# Substitutions in a minibinder directed at a BrnT family toxin

The target was a BrnT family toxin from Gammaproteobacteria. Its site comprised a strand edge, a partly hydrophobic helix and the neighbouring loops. All structures and changes in binding were computed, and none was measured.

Target sequence: MPISYDENKRLANIEKHGIDFIGSQVIFDNPMITQVDGRVYYGEERLQSYGILGNRVVFMVWTDREKPHIISIRPTDKQETAKFIKAIYG

Starting binder, 69 residues: QPENISKEEYLRRARDFFRELGGEEDEDVRFDPRAFEALLSQPLPETFPGLTPEEMEELQRKYPALRRQ

Computed backbone of the complex, before any changes:
């Protein structure tokens, strides 16, 4: 699945969270739970997803353009991880 | 395989998940067909970096469906 992103945000996300947007498209091929952010940013819905990247649960903010536009990806804390696993596999 | 999980069950679990994280009940949970198909076919990893092996064992004991691999 192709994705898009802002290069400056990609570099900032690596610095801040150690996660590169390149390669993150696999999140969309794994179990994932998504809600709408509830706010409209510049005419776009922002989406919040919990999903799996490699062997870790992550939280991703993105918009659903022609292709998914990735805004940020961070690891989840222990409570978020456990609740996600329970929700998906429990 | 979680063959008996329906779209409705998946959405219910997603709403419960966001409620348990301290959010309001969220009617805006988005159904993603690719994520749903992945759920039906992907094995649970034996370990998750965000959990200790002890915590993972506790979840597997409490929710036997988590041991399907």
């Amino acid at each position: 699945m192709p994705i898009s992103y802002d290069e400056n945000k990609r570099l900032a996300n690596i610095e801040k969270h150690g996660i590169d947007f390149i390669g993150s498209q696999v999140i969309f091929d794994n179990p994932m739970i998504t809600q709408v952010d509830g706010r409209v940013y510049y005419g776009e819905e922002r989406l919040q997803s919990y999903g799996i990247l490699g062997n870790r649960v992550v939280f991703m903010v993105w918009t659903d353009r022609e292709k998914p536009h990735i805004i940020s990806i961070r690891p989840t804390d222990k409570q978020e991880t456990a609740k996600f696993i329970k929700a998906i596999y429990g | 395989q979680p063959e008996n999980i329906s779209k409705e069950e998946y959405l219910r679990r997603a709403r419960d998940f966001f409620r348990e994280l301290g959010g309001e009940e969220d009617e805006d949970v988005r159904f993603d067909p690719r994520a749903f198909e992945a759920l039906l076919s992907q094995p649970l990893p034996e370990t998750f970096p965000g959990l200790t092996p002890e915590e993972m064992e506790e979840l597997q004991r409490k929710y036997p469906a988590l041991r399907r691999q």

Each round compared one binder substitution with the parent, the best design up to that point.

## Round 1: Y10D

Y10D replaced a tyrosine in the binder's first helix, whose contacts were unknown because the starting design could not be placed reliably on the target. The substitution was predicted to impair binding. The variant's placement was also uncertain, leaving no structural explanation.

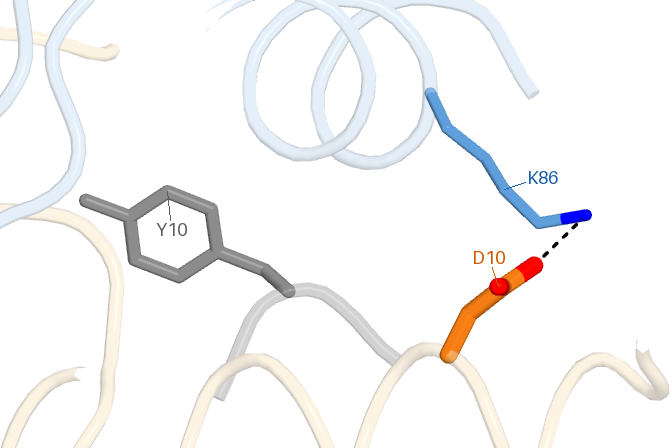
Y10D is shown with target K86, with the old side chain gray, the new one orange and the target blue. These views use one predicted model apiece and draw its polar contacts as dashes; the text goes by what most predictions agree on, which may be fewer bonds.

## Round 2: D26E

D26E lengthened an acidic loop residue with no assignable partners. Predicted binding was essentially unchanged, and the binding mode remained unresolved.

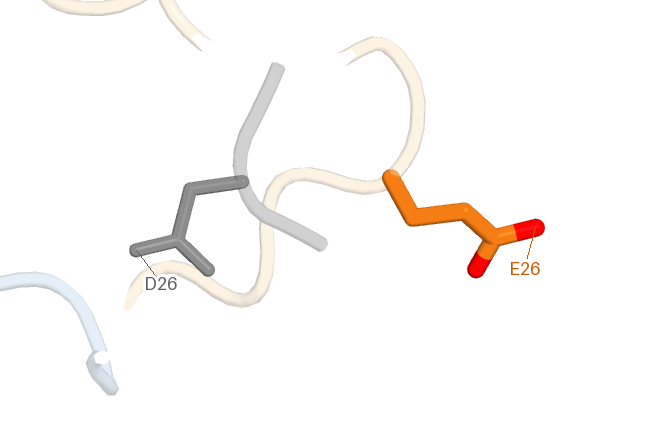
D26E is shown with no target residue near enough to draw.

## Round 3: R68K

R68K exchanged basic residues near the binder's C terminus, where contacts were likewise undefined. The variant fared about as well as the parent in the prediction and still lacked a dependable orientation.

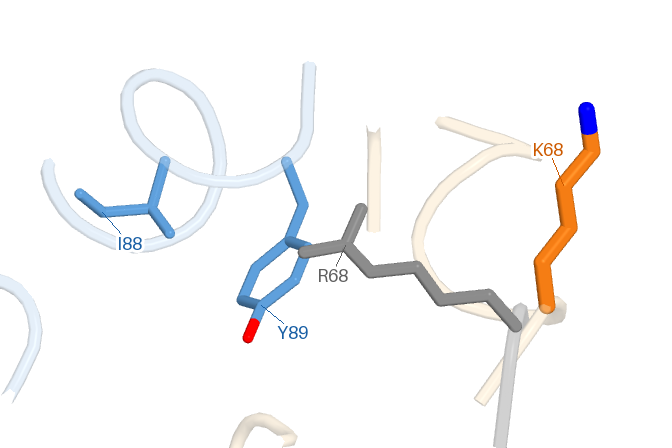
R68K is shown with target I88 and Y89.

## Round 4: F48W

F48W enlarged an aromatic loop residue whose partners were uncertain. The modelled interface deteriorated. The indole may have been too bulky, but neither complex was defined well enough to tell.

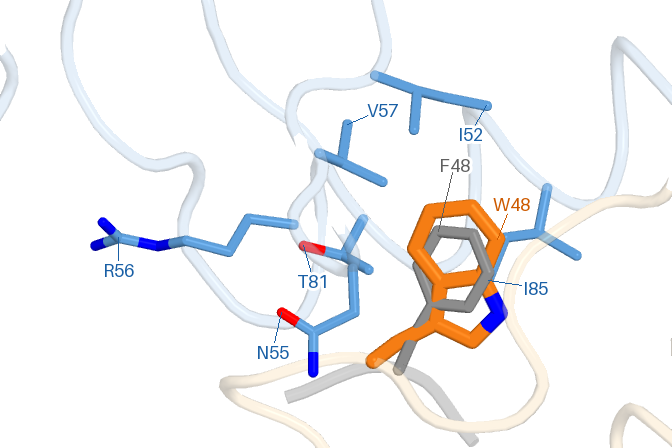
F48W is shown with target I52, N55, R56, V57, T81 and I85.

## Round 5: P49E

P49E replaced the adjacent loop proline, also without established contacts. It was predicted to improve binding and was carried forward.

The binder now adopted a well-defined position. E49 lay against target N55 and R56, forming a backbone-to-backbone hydrogen bond with the former and a salt bridge with the latter. Glutamate offers both a negative charge and the backbone NH that proline lacks, and either could have helped anchor the loop.

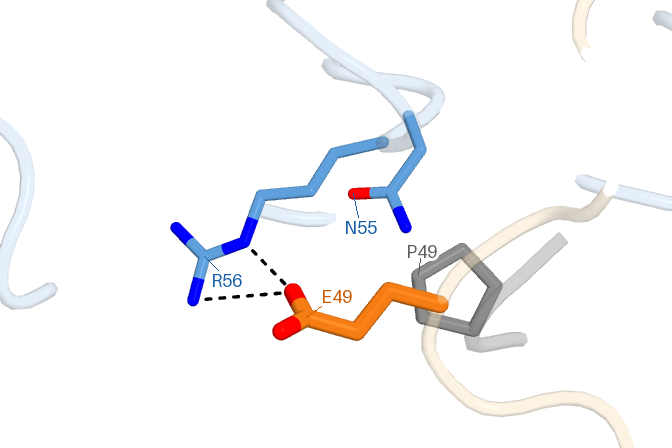
P49E is shown with target N55 and R56.

## Round 6: E3R

E3R reversed the charge of a residue near the binder's N terminus that had no persistent target contact. The modelled interface improved greatly, and this variant became the parent. R3 had no persistent contact either, so direct interactions did not explain the gain.

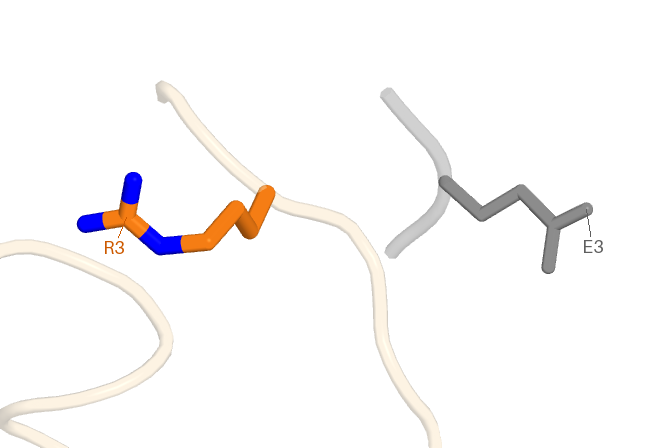
E3R is shown with no target residue within drawing range.

## Round 7: L44P

L44P altered a loop leucine that rested against target P31 and Y89. The substitution was predicted to boost binding and was retained.

P44 touched only Y89. Elsewhere, binder R3 gained a hydrogen bond to the backbone of target I88, and binder P45 and Y63 met target N55 and I85, respectively. Binder R30 lost contact with target V36, and P45 lost a backbone hydrogen bond to target Y89. Proline restricts the backbone and may have held the loop in a favorable shape.

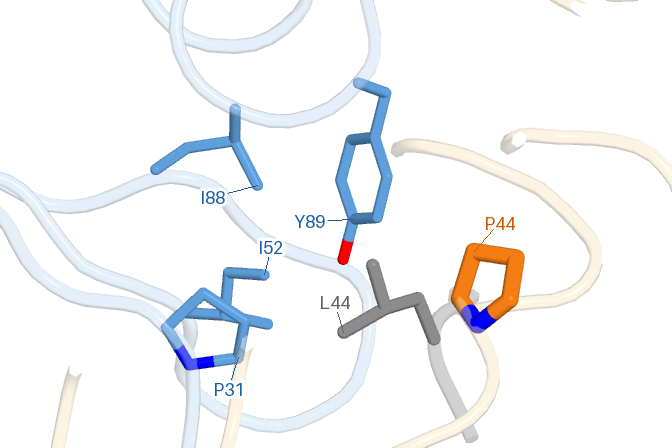
L44P is shown with target P31, I52, I88 and Y89.

## Round 8: F48N

F48N put a small amide in place of the ring nestled against target V57, I85 and Y89. Predicted binding fell sharply. N48 only grazed target N55, and binder E49 lost its backbone hydrogen bond to that residue. Removing the hydrophobic anchor probably loosened the surrounding loop.

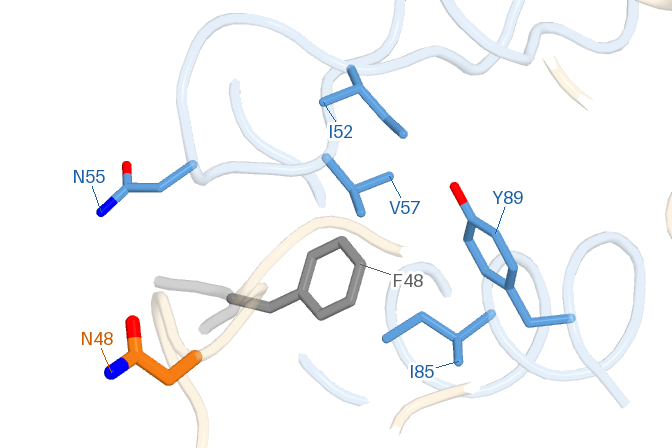
F48N is shown with target I52, N55, V57, I85 and Y89.

## Round 9: E20D

E20D shortened a first-helix glutamate that touched target K83 and formed a salt bridge with K86. The modelled interface was about as good as before. D20 traded these contacts for a backbone hydrogen bond to K83, suggesting that the salt bridge was dispensable.

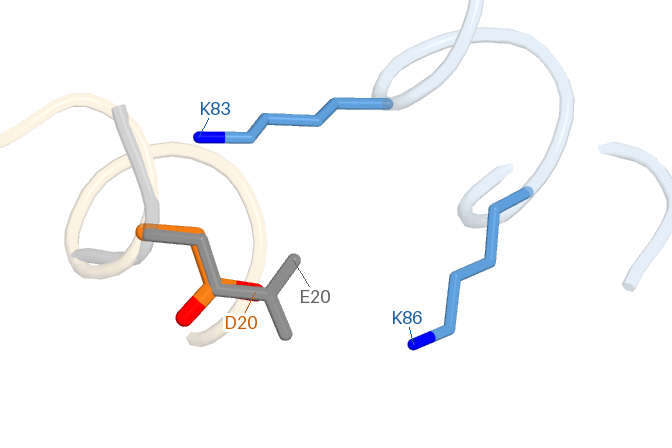
E20D is shown with target K83 and K86.

## Round 10: R30E

R30E reversed the charge of a loop residue that paired with the backbone of target T34, contacted T34 and L47, and formed a salt bridge with D64. Predicted binding held steady. E30 lost the bridge but kept the backbone hydrogen bond, lying against T34 and V36. Main-chain pairing probably mattered more here than charge.

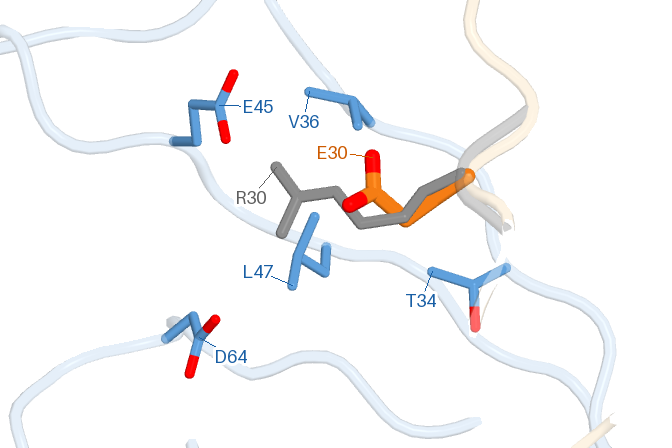
R30E is shown with target T34, V36, E45, L47 and D64.

## Round 11: Y10F

Y10F removed the hydroxyl from a tyrosine that hydrogen-bonded to the backbone of target M32 and leaned on I33. There was little effect on predicted binding. F10 kept only the I33 contact. The ring thus appeared to be the useful part, consistent with Y10D, although that was tested in an earlier parent.

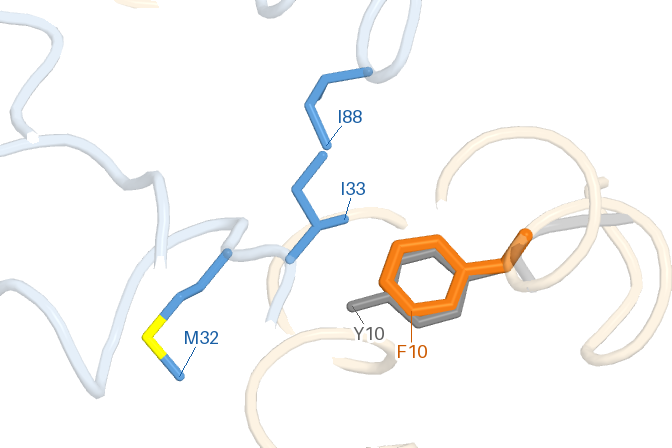
Y10F is shown with target M32, I33 and I88.

## Round 12: E27Y

E27Y replaced a loop glutamate that merely brushed target Q35. The modelled interface neither improved nor deteriorated appreciably. Y27 packed against Q35, while binder R30 lost its contacts with target L47 and D64. The added packing may have been minor or offset by those losses.

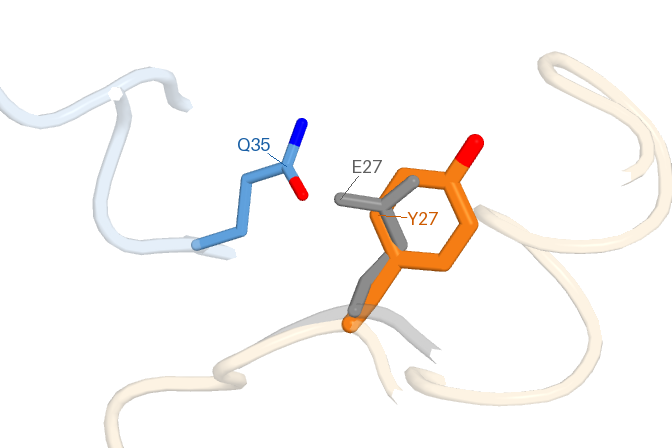
E27Y is shown with target Q35.

## Round 13: F48Q

F48Q introduced a longer amide at the position contacting target V57, I85 and Y89. It was predicted to diminish binding severely. Q48 hydrogen-bonded to the backbone of target N55 and touched T81 and I85, but missed V57 and Y89, while binder P45 withdrew from target I52 and N55. The polar bond apparently could not replace aromatic packing.

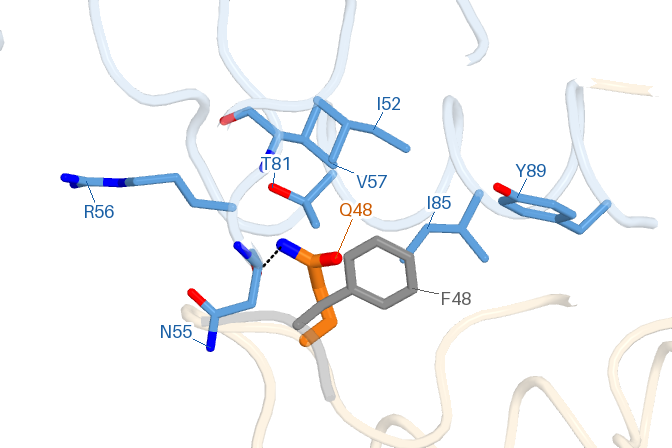
F48Q is shown with target N55, V57, T81, I85 and Y89.

## Round 14: P44R

P44R placed a flexible, charged residue where proline lay against target Y89. The modelled interface deteriorated markedly. R44 still touched Y89, and the salt bridge lost by binder R30 had seemed dispensable earlier. Loss of proline's backbone constraint was therefore a plausible cause.

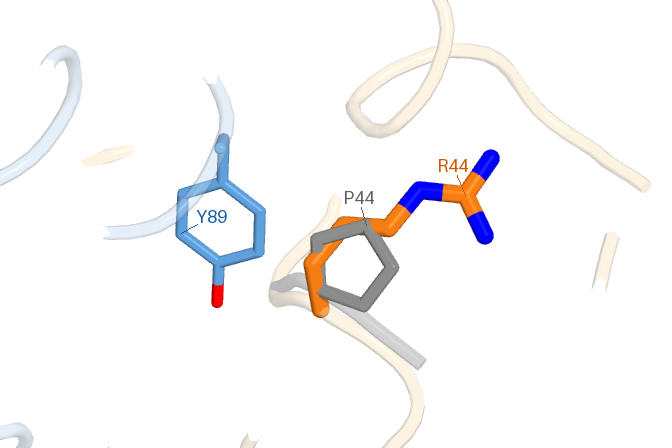
P44R is shown with target Y89.

## Round 15: E20A

E20A truncated the glutamate that met target K83 and paired with K86. Predicted binding stayed level with the parent's. A20 retained the K83 contact without the salt bridge, again suggesting that this ion pair contributed little.

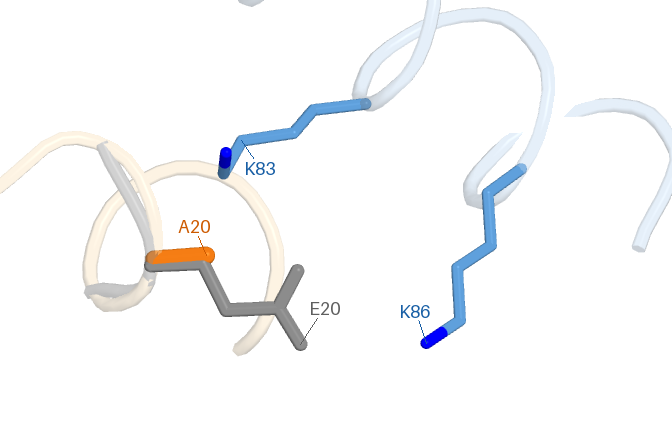
E20A is shown with target K83 and K86.

## Round 16: F17Y

F17Y added a hydroxyl to a first-helix ring surrounded by target I33, Y50, K83, F84 and A87. It was predicted to impair binding greatly.

Y17 kept these neighbours and hydrogen-bonded to the backbone of target E80, but binder E20 and L21 lost their packing against K83. The pocket may have been too snug to accept a hydroxyl without shifting the helix, and burying a polar group also carries a desolvation cost.

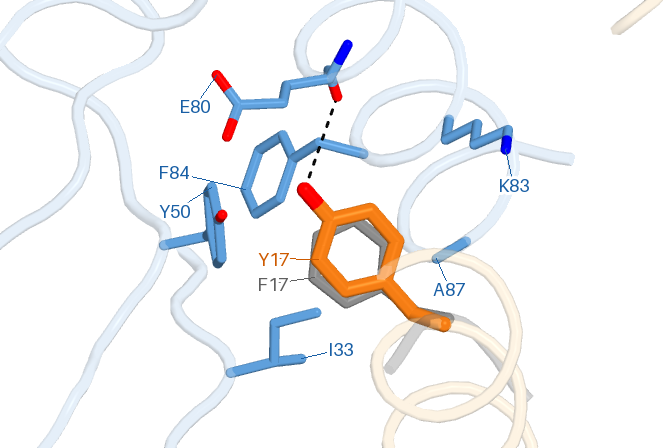
F17Y is shown with target I33, Y50, E80, K83, F84 and A87.

## Round 17: Q60R

Q60R added a positive charge at a third-helix position with no lasting target contact. The predicted effect on binding was negligible. R60 also stayed clear of the target, and binder L66 lost contact with target I85 at no evident cost.

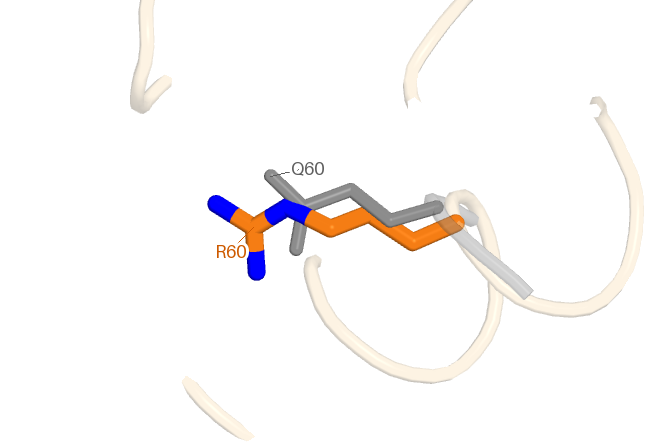
Q60R is shown with no target residue close enough to include.

## Round 18: P44I

P44I exchanged the proline beside target Y89 for a branched hydrophobic residue. A large loss of binding was predicted. I44 still met Y89, but the contacts lost elsewhere included the hydrogen bond from binder R3 to target I88. With leucine, arginine and isoleucine all inferior to proline, backbone geometry seemed more important here than hydrophobicity.

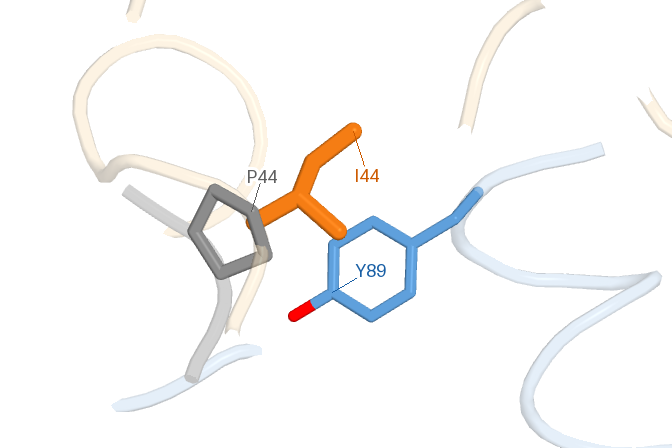
P44I is shown with target Y89.

## Round 19: F48Y

F48Y added a hydroxyl to the ring seated against target V57, I85 and Y89. The modelled interface deteriorated severely. Y48 kept V57 and I85 but lost Y89, and binder P45 and E49 no longer packed against target N55. Together with the tryptophan and amide variants, this suggested a site matched to phenylalanine in both size and polarity.

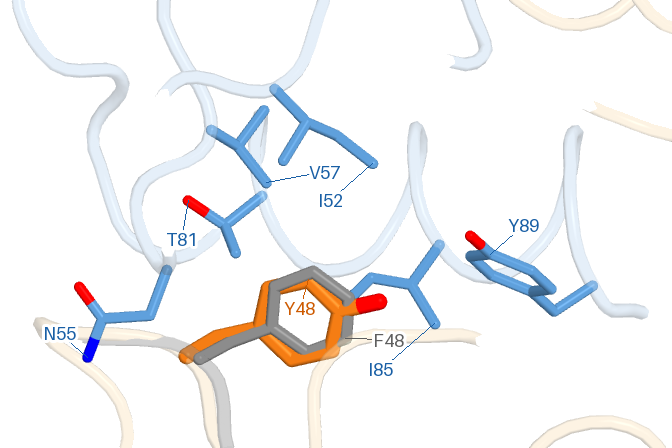
F48Y is shown with target I52, N55, V57, T81, I85 and Y89.

## The design combining E3R, L44P and P49E

The best design carried E3R, L44P and P49E. It had a confidently modelled interface and was predicted to bind far better than the starting design.

Final binder: QPRNISKEEYLRRARDFFRELGGEEDEDVRFDPRAFEALLSQPPPETFEGLTPEEMEELQRKYPALRRQ

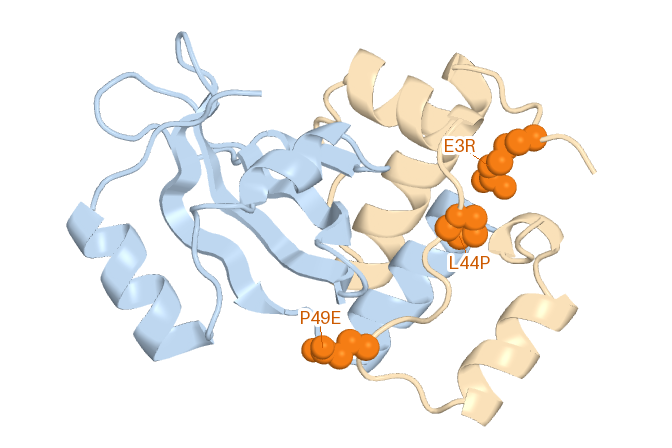
The final complex is shown with the target pale blue, the binder pale orange and the E3R, L44P and P49E side chains as orange spheres.

## What the predictions favored

The predictions favored phenylalanine at two hydrophobic sites. Binder F17 sat among target I33, Y50, K83, F84 and A87, and binder F48 against target V57, I85 and Y89. Binder F18, L21, L59, Y63 and L66 extended this packing but were not varied. At binder position 10, either tyrosine or phenylalanine served to cover target I33.

Around F48, the favored loop had proline at position 44, probably for its shape, and glutamate at 49, facing target N55 and R56. Arginine was strongly preferred to glutamate at position 3 for unclear reasons. Binder D28 and R30 paired with the backbone of target V36 and T34, while the side chains tried at binder positions 20, 27, 30 and 60 made little difference.

The changes to avoid, according to the predictions, were a hydroxyl on either anchoring phenylalanine, a polar or larger residue at 48, loss of proline at 44 and, on less certain structural grounds, aspartate at 10. At neither anchor did a new hydrogen bond make up for replacing the plain phenyl ring.